# Nanobody designs against a Clostridiaceae ribose-5-phosphate isomerase

Target, ribose-5-phosphate isomerase from Clostridiaceae (possibly a single domain): MSIEEKYELIIRAICEVKGIEKDDIFTILKDNNCKYLLFLMMRKYKCNYTDRVKEKLNINNNRTINTNLKKAKEKFLINRDFRETYFEISNLVQNEIKKTGEKIS

Starting nanobody, numbered sequentially along the chain: QVQLVESGGGLVQAGGSLRLSCAASGSDFIILLTGWYRQAPGKQRELVAVIVPDIVTRYADSVEGRSTISSDNAKNTVYLQLSSLKPEDTAVYYCNAEVRDLLGRGGSEDYWGQGTQVTVSS

The two are predicted to dock like this:
């Protein structure tokens, strides 16, 4: 699965679980909780920050990535609803990755 | 339903080390967060360390630099390694896990183990 495919899958999964219009990256980036989930999912599924992905996310430097990951980890420790939402999104992404693997042959 | 069982406690001399284990058993569950707590006689239960595997760990100031929390996901087990032990570390150590039942509806619940005694002699 390409980096762009992982990126699109992560965005779609966040939108589905959070009730955001499909592929509405603008709404994701404006909501801190959705943004934190995005950075955690990118890390979990090793979705690298190519120049193209950075442009789509309006990321100018790696400090922004590290700062958001630090804040996301802090939110994870203190907020039960955030932990449960993370699980739901991760499960949805994992199931879609399995479907893609099963279709290959 | 999930059962947590602590082990690895005992009597140790000051300056020594112990590794505590918290093993989770049951079916159709996922653990979102695991923490170690301790309670000395006459004192309130306090957080020692917390882990979310592959994401984050955090330590109480009193044990930072002298403890390591880790997990073995294949065994559903969380470890707390304590070193440079002091008489002040004497307490019953409890593990707590935030658990989501995969078959049930609703949010996660907290489960506690029975505790394991750590006694540090001078």
């Amino acid at each position: 699965m390409s980096i762009e495919e992982k990126y699109e899958l992560i965005i779609r999964a966040i939108c589905e679980v959070k009730g955001i219009e499909k592929d509405d990256i603008f709404t994701i980036l404006k909501d801190n909780n959705c943004k934190y989930l995005l950075f955690l999912m990118m890390r979990k599924y090793k979705c690298n920050y190519t120049d193209r992905v950075k442009e789509k996310l309006n990321i100018n430097n790696n400090r922004t990535i590290n700062t958001n990951l630090k804040k996301a980890k802090e939110k994870f420790l203190i907020n039960r609803d955030f932990r449960e939402t993370y699980f739901e999104i991760s499960n949805l992404v994992q199931n879609e990755i399995k479907k893609t693997g099963e279709k290959i042959s | 339903q999930v059962q947590l069982v602590e082990s690895g406690g005992g009597l140790v001399q000051a300056g020594g080390s112990l590794r505590l284990s918290c093993a989770a058993s049951g079916s159709d569950f996922i653990i979102l967060l695991t923490g170690w707590y301790r309670q000395a006689p006459g004192k309130q239960r306090e957080l020692v360390a917390v882990i979310v595997p592959d994401i984050v760990t955090r330590y109480a100031d009193s044990v930072e630099g002298r403890s390591t929390i880790s997990s073995d996901n294949a065994k559903n087990t969380v470890y707390l390694q304590l070193s440079s032990l002091k008489p002040e570390d004497t307490a019953v150590y409890y593990c707590n896990a935030e658990v989501r039942d995969l078959l049930g509806r609703g949010g996660s619940e907290d489960y506690w183990g029975q505790g394991t005694q750590v006694t540090v002699s001078s």

Every structure and every change in binding described here came from computation, and none was measured.

## CDR3 and the flank of CDR2

The first design changed the binder's Arg58 to Tyr and Gly107 to Asp. Arg58, in CDR2, had rested against the target's Leu77, while Gly107, in CDR3, only grazed the target's Glu84. With these mutations applied, predicted binding went down. Tyr58 kept the Leu77 contact, but Asp107 put a negative charge close to Glu84. Repulsion between the carboxylates was a plausible cause, although the tyrosine could also have contributed. The starting sequence remained the parent sequence.

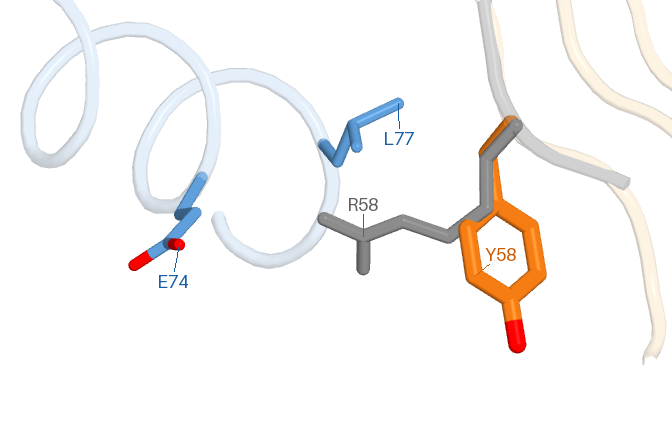
Arg58 to Tyr beside the target's Glu74 and Leu77, with the old side chain in gray, the new one in orange and target residues in blue. Dashes in these pictures mark polar contacts in a single prediction; only those that persist from model to model count as bonds in the text.

The next design changed Arg100 to Glu and Ser108 to Pro, both in CDR3. Arg100 had lain against the target's Phe87, and Ser108 had hydrogen bonded to the target's Arg80 and Glu84 through backbone and side chain. Due to this pair of mutations, the modelled interaction was severely undermined, and the binder could not be placed with confidence. Proline has neither a hydroxyl nor a backbone NH, so it probably disrupted the serine's bonding, while Glu100 brought an acid into the neighbourhood of Glu84. Either could have been responsible, and both were dropped.

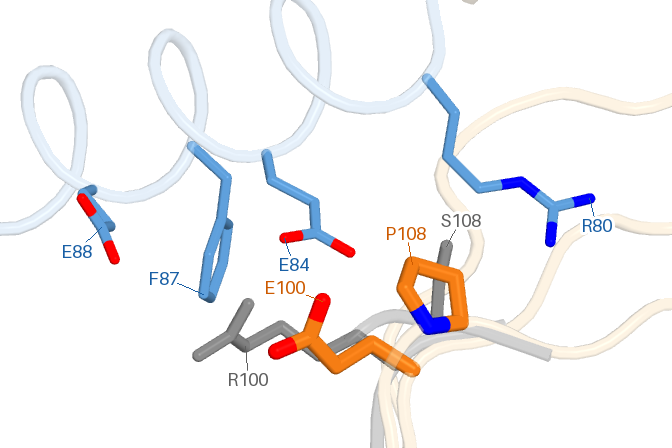
Ser108 to Pro and Arg100 to Glu, with the target's Arg80, Glu84, Phe87 and Glu88.

A single CDR3 mutation, Leu103 to Ile, altered a residue that had no stable contact with the target. Predicted engagement of the target by this variant persisted essentially unchanged. Ile103 also stayed clear of the target, as might be expected of a conservative swap outside the interface. Elsewhere, the binder's Arg100 and Leu102 came away from Phe87 and its Glu98 stopped packing on the target's Arg83, which suggested that this packing mattered little. The parent sequence was retained.

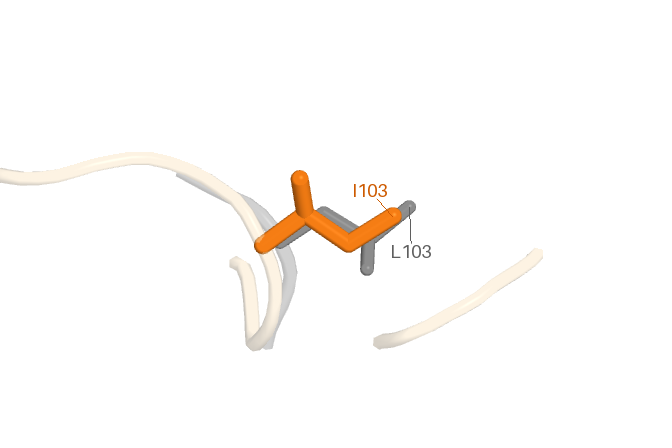
Leu103 to Ile, with no target residue near enough to be drawn.

Another design combined Thr34 to Val in CDR1, Val56 to Thr in CDR2 and Arg100 to Met in CDR3. Thr34 had made no consistent contact, Val56 had sat against the target's Lys73 and Leu77, and Arg100 against Phe87. Incorporating the three was predicted to reduce affinity, and they were not kept. Val34 remained off the target, Thr56 held the same partners as the valine, and Met100 touched Glu84 as well as Phe87. The binder's Leu32 and Ser108 also gained packing on Glu84. These contacts did not explain the decline, though a hydroxyl against Leu77 or the loss of a positive charge near Glu84 might have been costly.

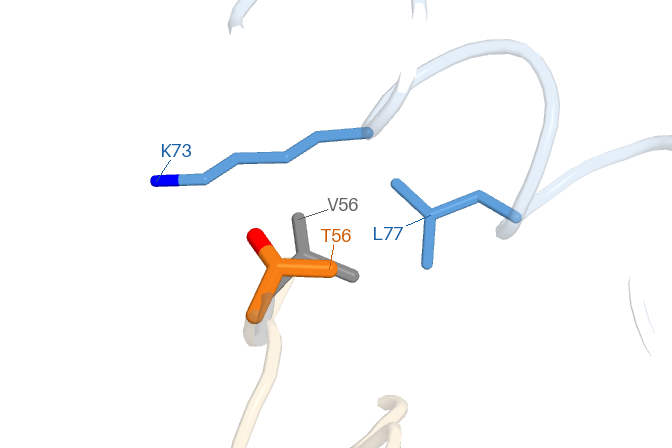
Val56 to Thr, with the target's Lys73 and Leu77.

## The hydrophobic surface around Phe76 and Leu77

Val56 to Thr was then joined by Ile55 to Asp and Arg100 to Leu. In the parent sequence, Ile55 of CDR2 had nestled against the target's Phe76 and Tyr86, next to the contact of Val56 with Lys73 and Leu77, and Arg100 had leaned on Phe87. When this set was applied, computed binding went down steeply, leaving no reliable model of the complex. Two adjacent nonpolar side chains had become polar on a largely hydrophobic surface, a likely source of trouble, but this design alone could not apportion the blame. It was set aside.

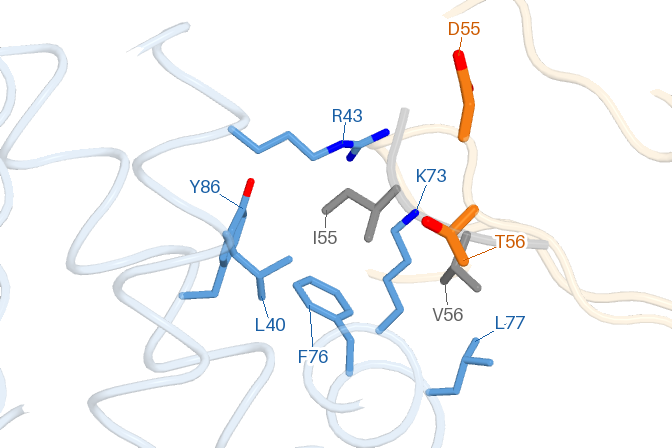
Ile55 to Asp and Val56 to Thr, laid onto the parent's pose, with the target's Leu40, Arg43, Lys73, Phe76, Leu77 and Tyr86.

Ile55 to Asp was also made by itself, replacing only the side chain that had met Phe76 and Tyr86. Due to this one mutation, the predicted interaction was badly undermined, again without a trustworthy binding mode. The aspartate was therefore sufficient to produce a loss like that of the previous design. A short, charged side chain probably covered the aromatic rings poorly and was expensive to remove from water. Ile55 stayed.

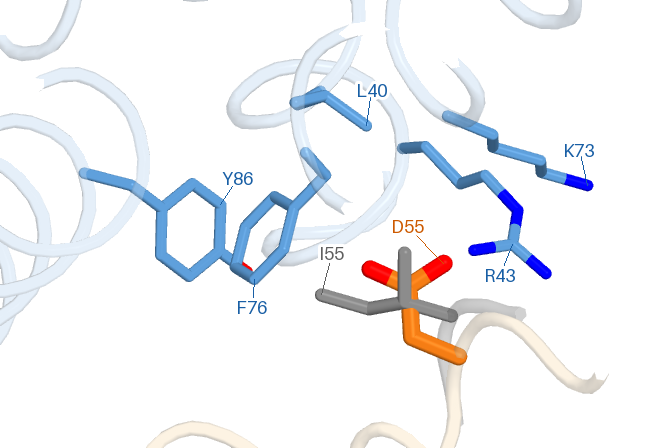
Ile55 to Asp, laid onto the parent's pose, with the target's Leu40, Arg43, Lys73, Phe76 and Tyr86.

The following design made a conservative mutation in each loop: Ile30 to Leu, Val52 to Ile and Glu98 to Asp. Ile30 had touched the target's Phe87 and Val52 its Phe76, while Glu98 had both packed against and formed salt bridges with Arg80 and Arg83. Modelled engagement by this variant waned, so the parent sequence stood. Leu30 still met Phe87, and Ile52 reached Leu77 in addition to Phe76. Asp98 kept the salt bridges but lost the packing. The shorter acid may have fitted the arginines less well, or the larger residue at 52 may have crowded the interface.

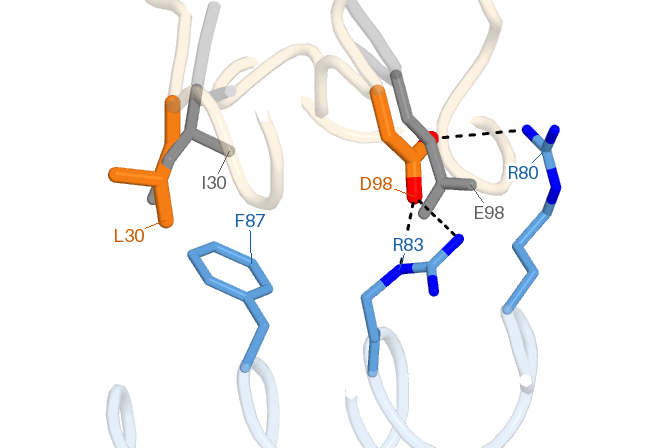
Glu98 to Asp and Ile30 to Leu, with the target's Arg80, Arg83 and Phe87.

In CDR1, Leu33 to Ser replaced a side chain that had bridged the target's Leu77 and Arg83. Incorporating the serine was predicted to reduce affinity sharply, and no dependable pose emerged. The leucine had probably filled the space between Leu77 and the aliphatic stem of Arg83, which a small polar residue could not do. Leu33 was retained.

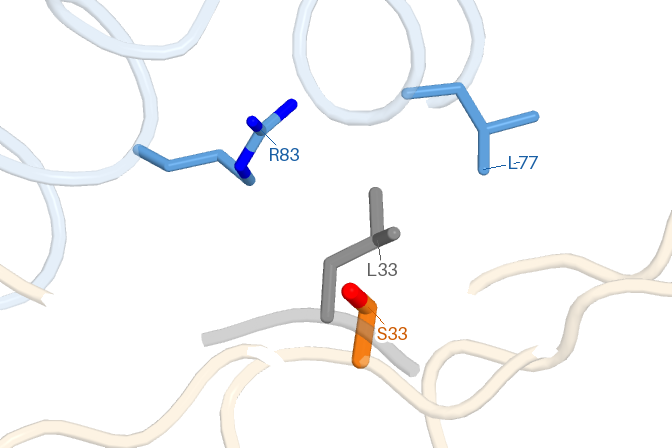
Leu33 to Ser, with the target's Leu77 and Arg83.

Val56 to Pro returned to the CDR2 position that faced Lys73 and Leu77. With this mutation applied, expected binding went far down, and the binder's position on the target became uncertain. Proline is nonpolar, so the backbone was the likelier problem: its ring restricts the chain and removes an NH, which could have distorted the loop carrying Ile55. The parent sequence was again unchanged.

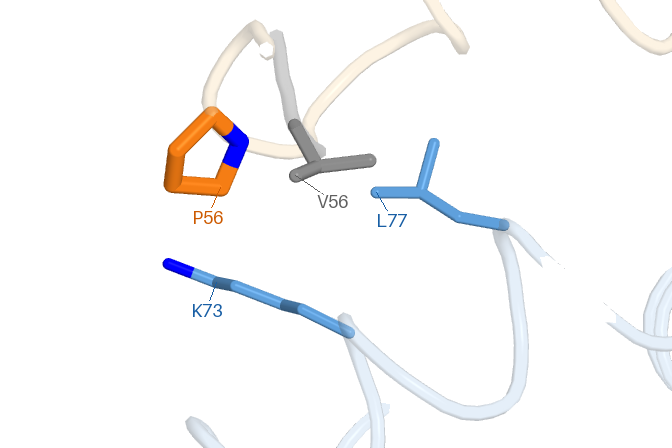
Val56 to Pro, laid onto the parent's pose, with the target's Lys73 and Leu77.

## The Arg80 to Phe87 helix and the adjoining surface

One design paired Leu32 to Tyr in CDR1 with Arg100 to Lys in CDR3. Leu32 had lain against the target's Arg83 and Phe87, and Arg100 had shared Phe87. Due to these mutations, the predicted interaction was reinforced, and the design became the parent sequence. Tyr32 packed against Glu84 and Phe87 and hydrogen bonded to Glu84. Lys100 merely brushed Glu84, and the binder's Ile30 and Leu102 lost touch with Phe87 in this model. An aromatic ring suited to this partly aromatic, partly polar site seemed the likelier source of the gain, but neither mutation was made alone.

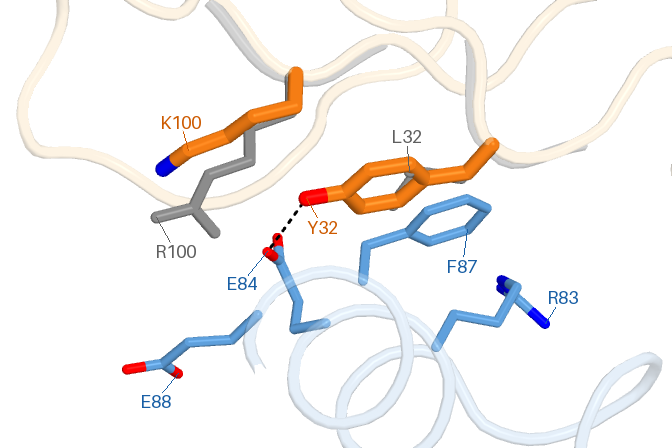
Leu32 to Tyr and Arg100 to Lys, with the target's Arg83, Glu84, Phe87 and Glu88.

On that background, Val52 to Ala shortened the CDR2 side chain that had met the target's Phe76. Computed engagement by the alanine variant intensified, and it became the new parent sequence. Ala52 still touched Phe76, so no added contact accounted for the gain. A methyl group may have let the loop settle more comfortably against the ring, an inference consistent with the decline of the earlier design containing Ile52.

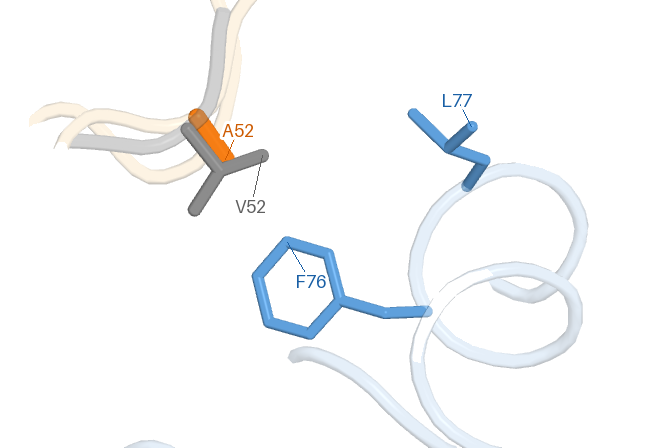
Val52 to Ala, with the target's Phe76 and Leu77.

The next design combined Thr34 to Val, Val56 to Ala and Asp110 to Met. Thr34 had been off the target, Val56 had contacted Lys73 and Leu77, and Asp110, in CDR3, had formed a salt bridge with Arg80. Incorporating them was predicted to boost affinity, and all three passed into the parent sequence. Ala56 kept the valine's partners, while neither Val34 nor Met110 made steady contact. The binder's Leu33 gained packing on Phe76 and Leu77. Besides the Asp110 salt bridge, the model lost one between the binder's Arg58 and the target's Glu74, along with the packing of Glu98 on Arg80. Closer hydrophobic seating may have outweighed those losses, though no single mutation could be credited.

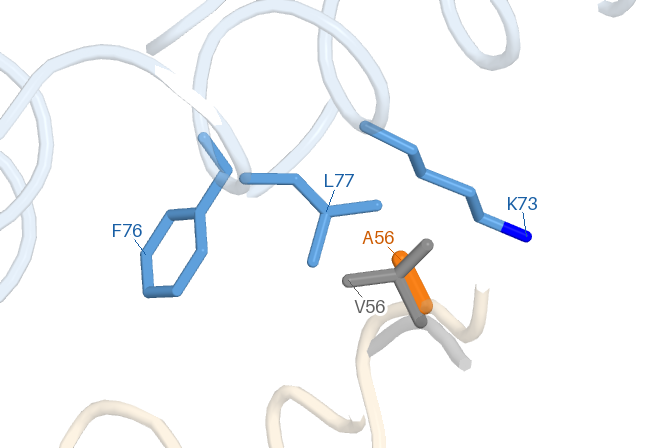
Val56 to Ala, with the target's Lys73, Phe76 and Leu77.

Tyr32 to Phe was then combined with Gly107 to Leu. In this parent, Tyr32 had packed against Arg83, Glu84 and Phe87 and hydrogen bonded to Glu84, while Gly107 had only skimmed Arg80 and Glu84. With both mutations applied, predicted binding stayed about flat. Phe32 kept the packing without the hydrogen bond, and Leu107 settled on Arg80 and Glu84. The binder's Lys100 gained contact with Glu84 and Phe87, including a salt bridge to the glutamate, while Glu98 lost its salt bridge to Arg80. Gains and losses apparently balanced, and the parent sequence was kept.

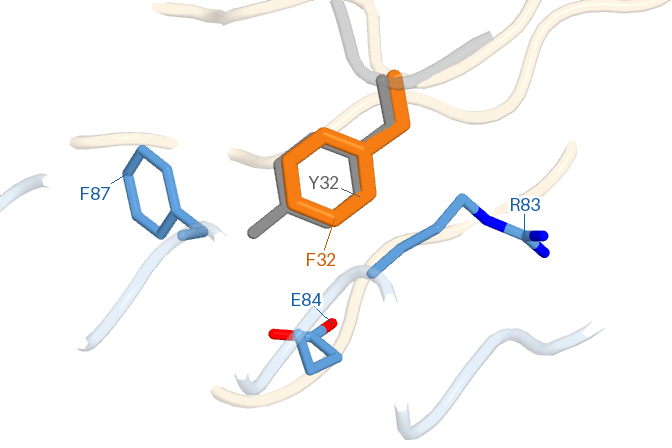
Tyr32 to Phe from the design that also carried Leu107, with the target's Arg83, Glu84 and Phe87.

Tyr32 to Phe alone removed just the hydroxyl that had bonded to Glu84. The modelled interaction was largely undisturbed by this mutation. The ring still lay against Arg83, Glu84 and Phe87, and Lys100 again paired with Glu84 and touched Phe87. Glu98 gained packing on Arg83 but lost its salt bridge to Arg80. The hydroxyl thus seemed dispensable, perhaps because the lysine compensated, and Leu107 had evidently added little. Tyr32 remained in the parent sequence.

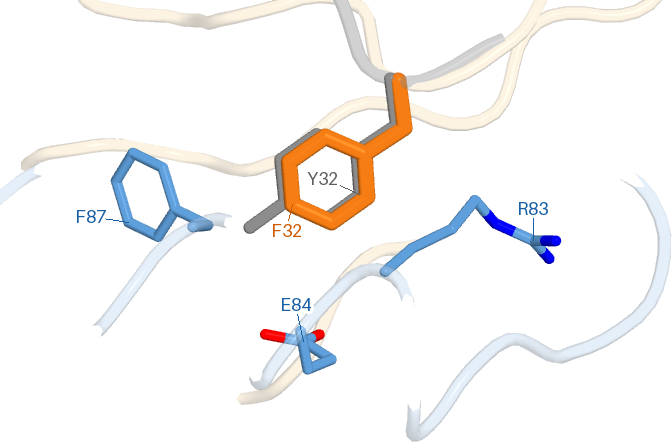
Tyr32 to Phe as a single mutation, with the target's Arg83, Glu84 and Phe87.

## The CDR2 turn and Ser108

A design confined to CDR2 changed Ala52 to Gly, Asp54 to Leu and Ala56 back to Val. Ala52 had touched the target's Phe76, Asp54 had made a backbone hydrogen bond to its Arg43, and Ala56 had faced Lys73 and Leu77. Predicted engagement by this variant waned drastically, no credible pose was found, and the mutations were discarded. Val56 had been compatible with a defined pose in earlier parents, which made the other two more suspect. Glycine may have loosened the loop and given up the Phe76 contact, while leucine may have disfavored the turn that presented the backbone to Arg43.

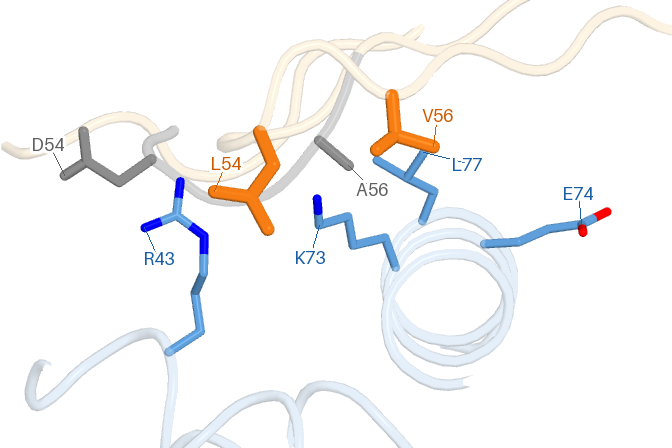
Ala56 to Val and Asp54 to Leu, with the target's Arg43, Lys73, Glu74 and Leu77.

Ala52 to Tyr was paired with Ser108 to Asp, altering the contact with Phe76 and the hydrogen bonds to Arg80 and Glu84. Incorporating both was predicted to reduce affinity greatly, and the complex could not be modelled with confidence. Tyrosine was probably too bulky for a site where alanine had outperformed valine, and Asp108 would have faced the like charge of Glu84. Their effects were not separated, and neither was carried forward.

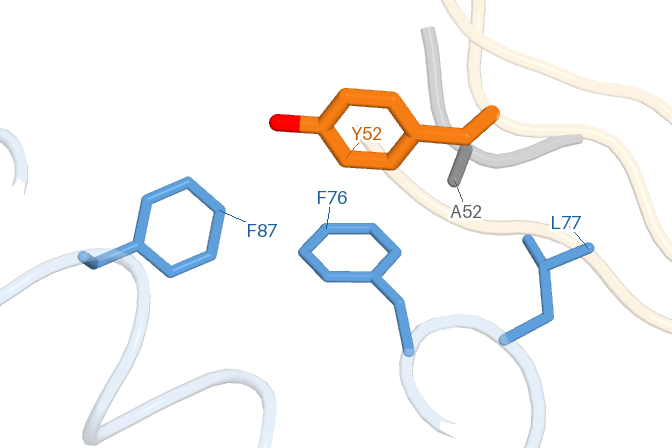
Ala52 to Tyr, with the target's Phe76, Leu77 and Phe87.

## What the predictions favored

The best design overall carried Leu32 to Tyr, Thr34 to Val, Val52 to Ala, Val56 to Ala, Arg100 to Lys and Asp110 to Met. It was predicted to bind far better than the starting nanobody, with a confidently modelled interface.

Its sequence: QVQLVESGGGLVQAGGSLRLSCAASGSDFIIYLVGWYRQAPGKQRELVAVIAPDIATRYADSVEGRSTISSDNAKNTVYLQLSSLKPEDTAVYYCNAEVKDLLGRGGSEMYWGQGTQVTVSS

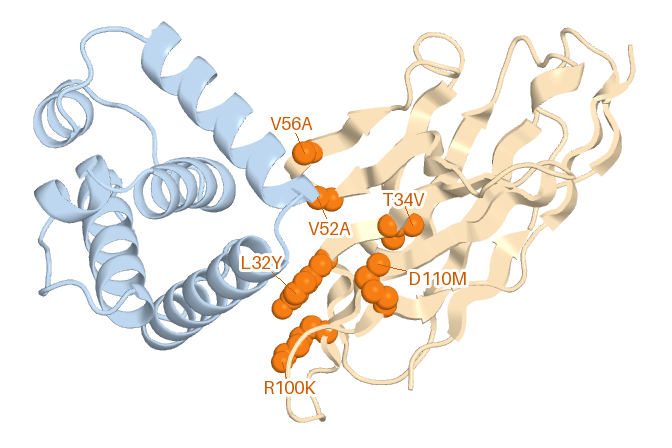
The whole final complex, with the target in pale blue, the binder in pale orange and the side chains that differ from the start as orange spheres.

The predictions favored a close nonpolar fit to the target's helical surface at Phe76, Leu77 and Tyr86. The binder's Leu33 and Ile55 had the clearest support, since a polar replacement at either was enough to lose the pose, and Val50 added packing on Leu77. Small side chains suited the neighbouring positions: alanine beat valine at 52, and Ala56 belonged to an improved combination. Toward Phe87, the models favored an aromatic residue at 32, with Tyr and Phe about equal, alongside Ile30.

The best design's other polar contacts ran from the binder's Glu98 to the target's Arg80 and Arg83, from Ser108 to Arg80 and Glu84, and from the Asp54 backbone to Arg43. These looked worth preserving, although they were mutated only in combinations, whereas the Asp110 salt bridge appeared expendable. The predictions argued most directly against Ser at 33, Asp at 55 and Pro at 56. With less certainty, they also disfavored glycine or bulky residues at 52, proline at 108, and acidic side chains at 100, 107 or 108, near the target's Glu84.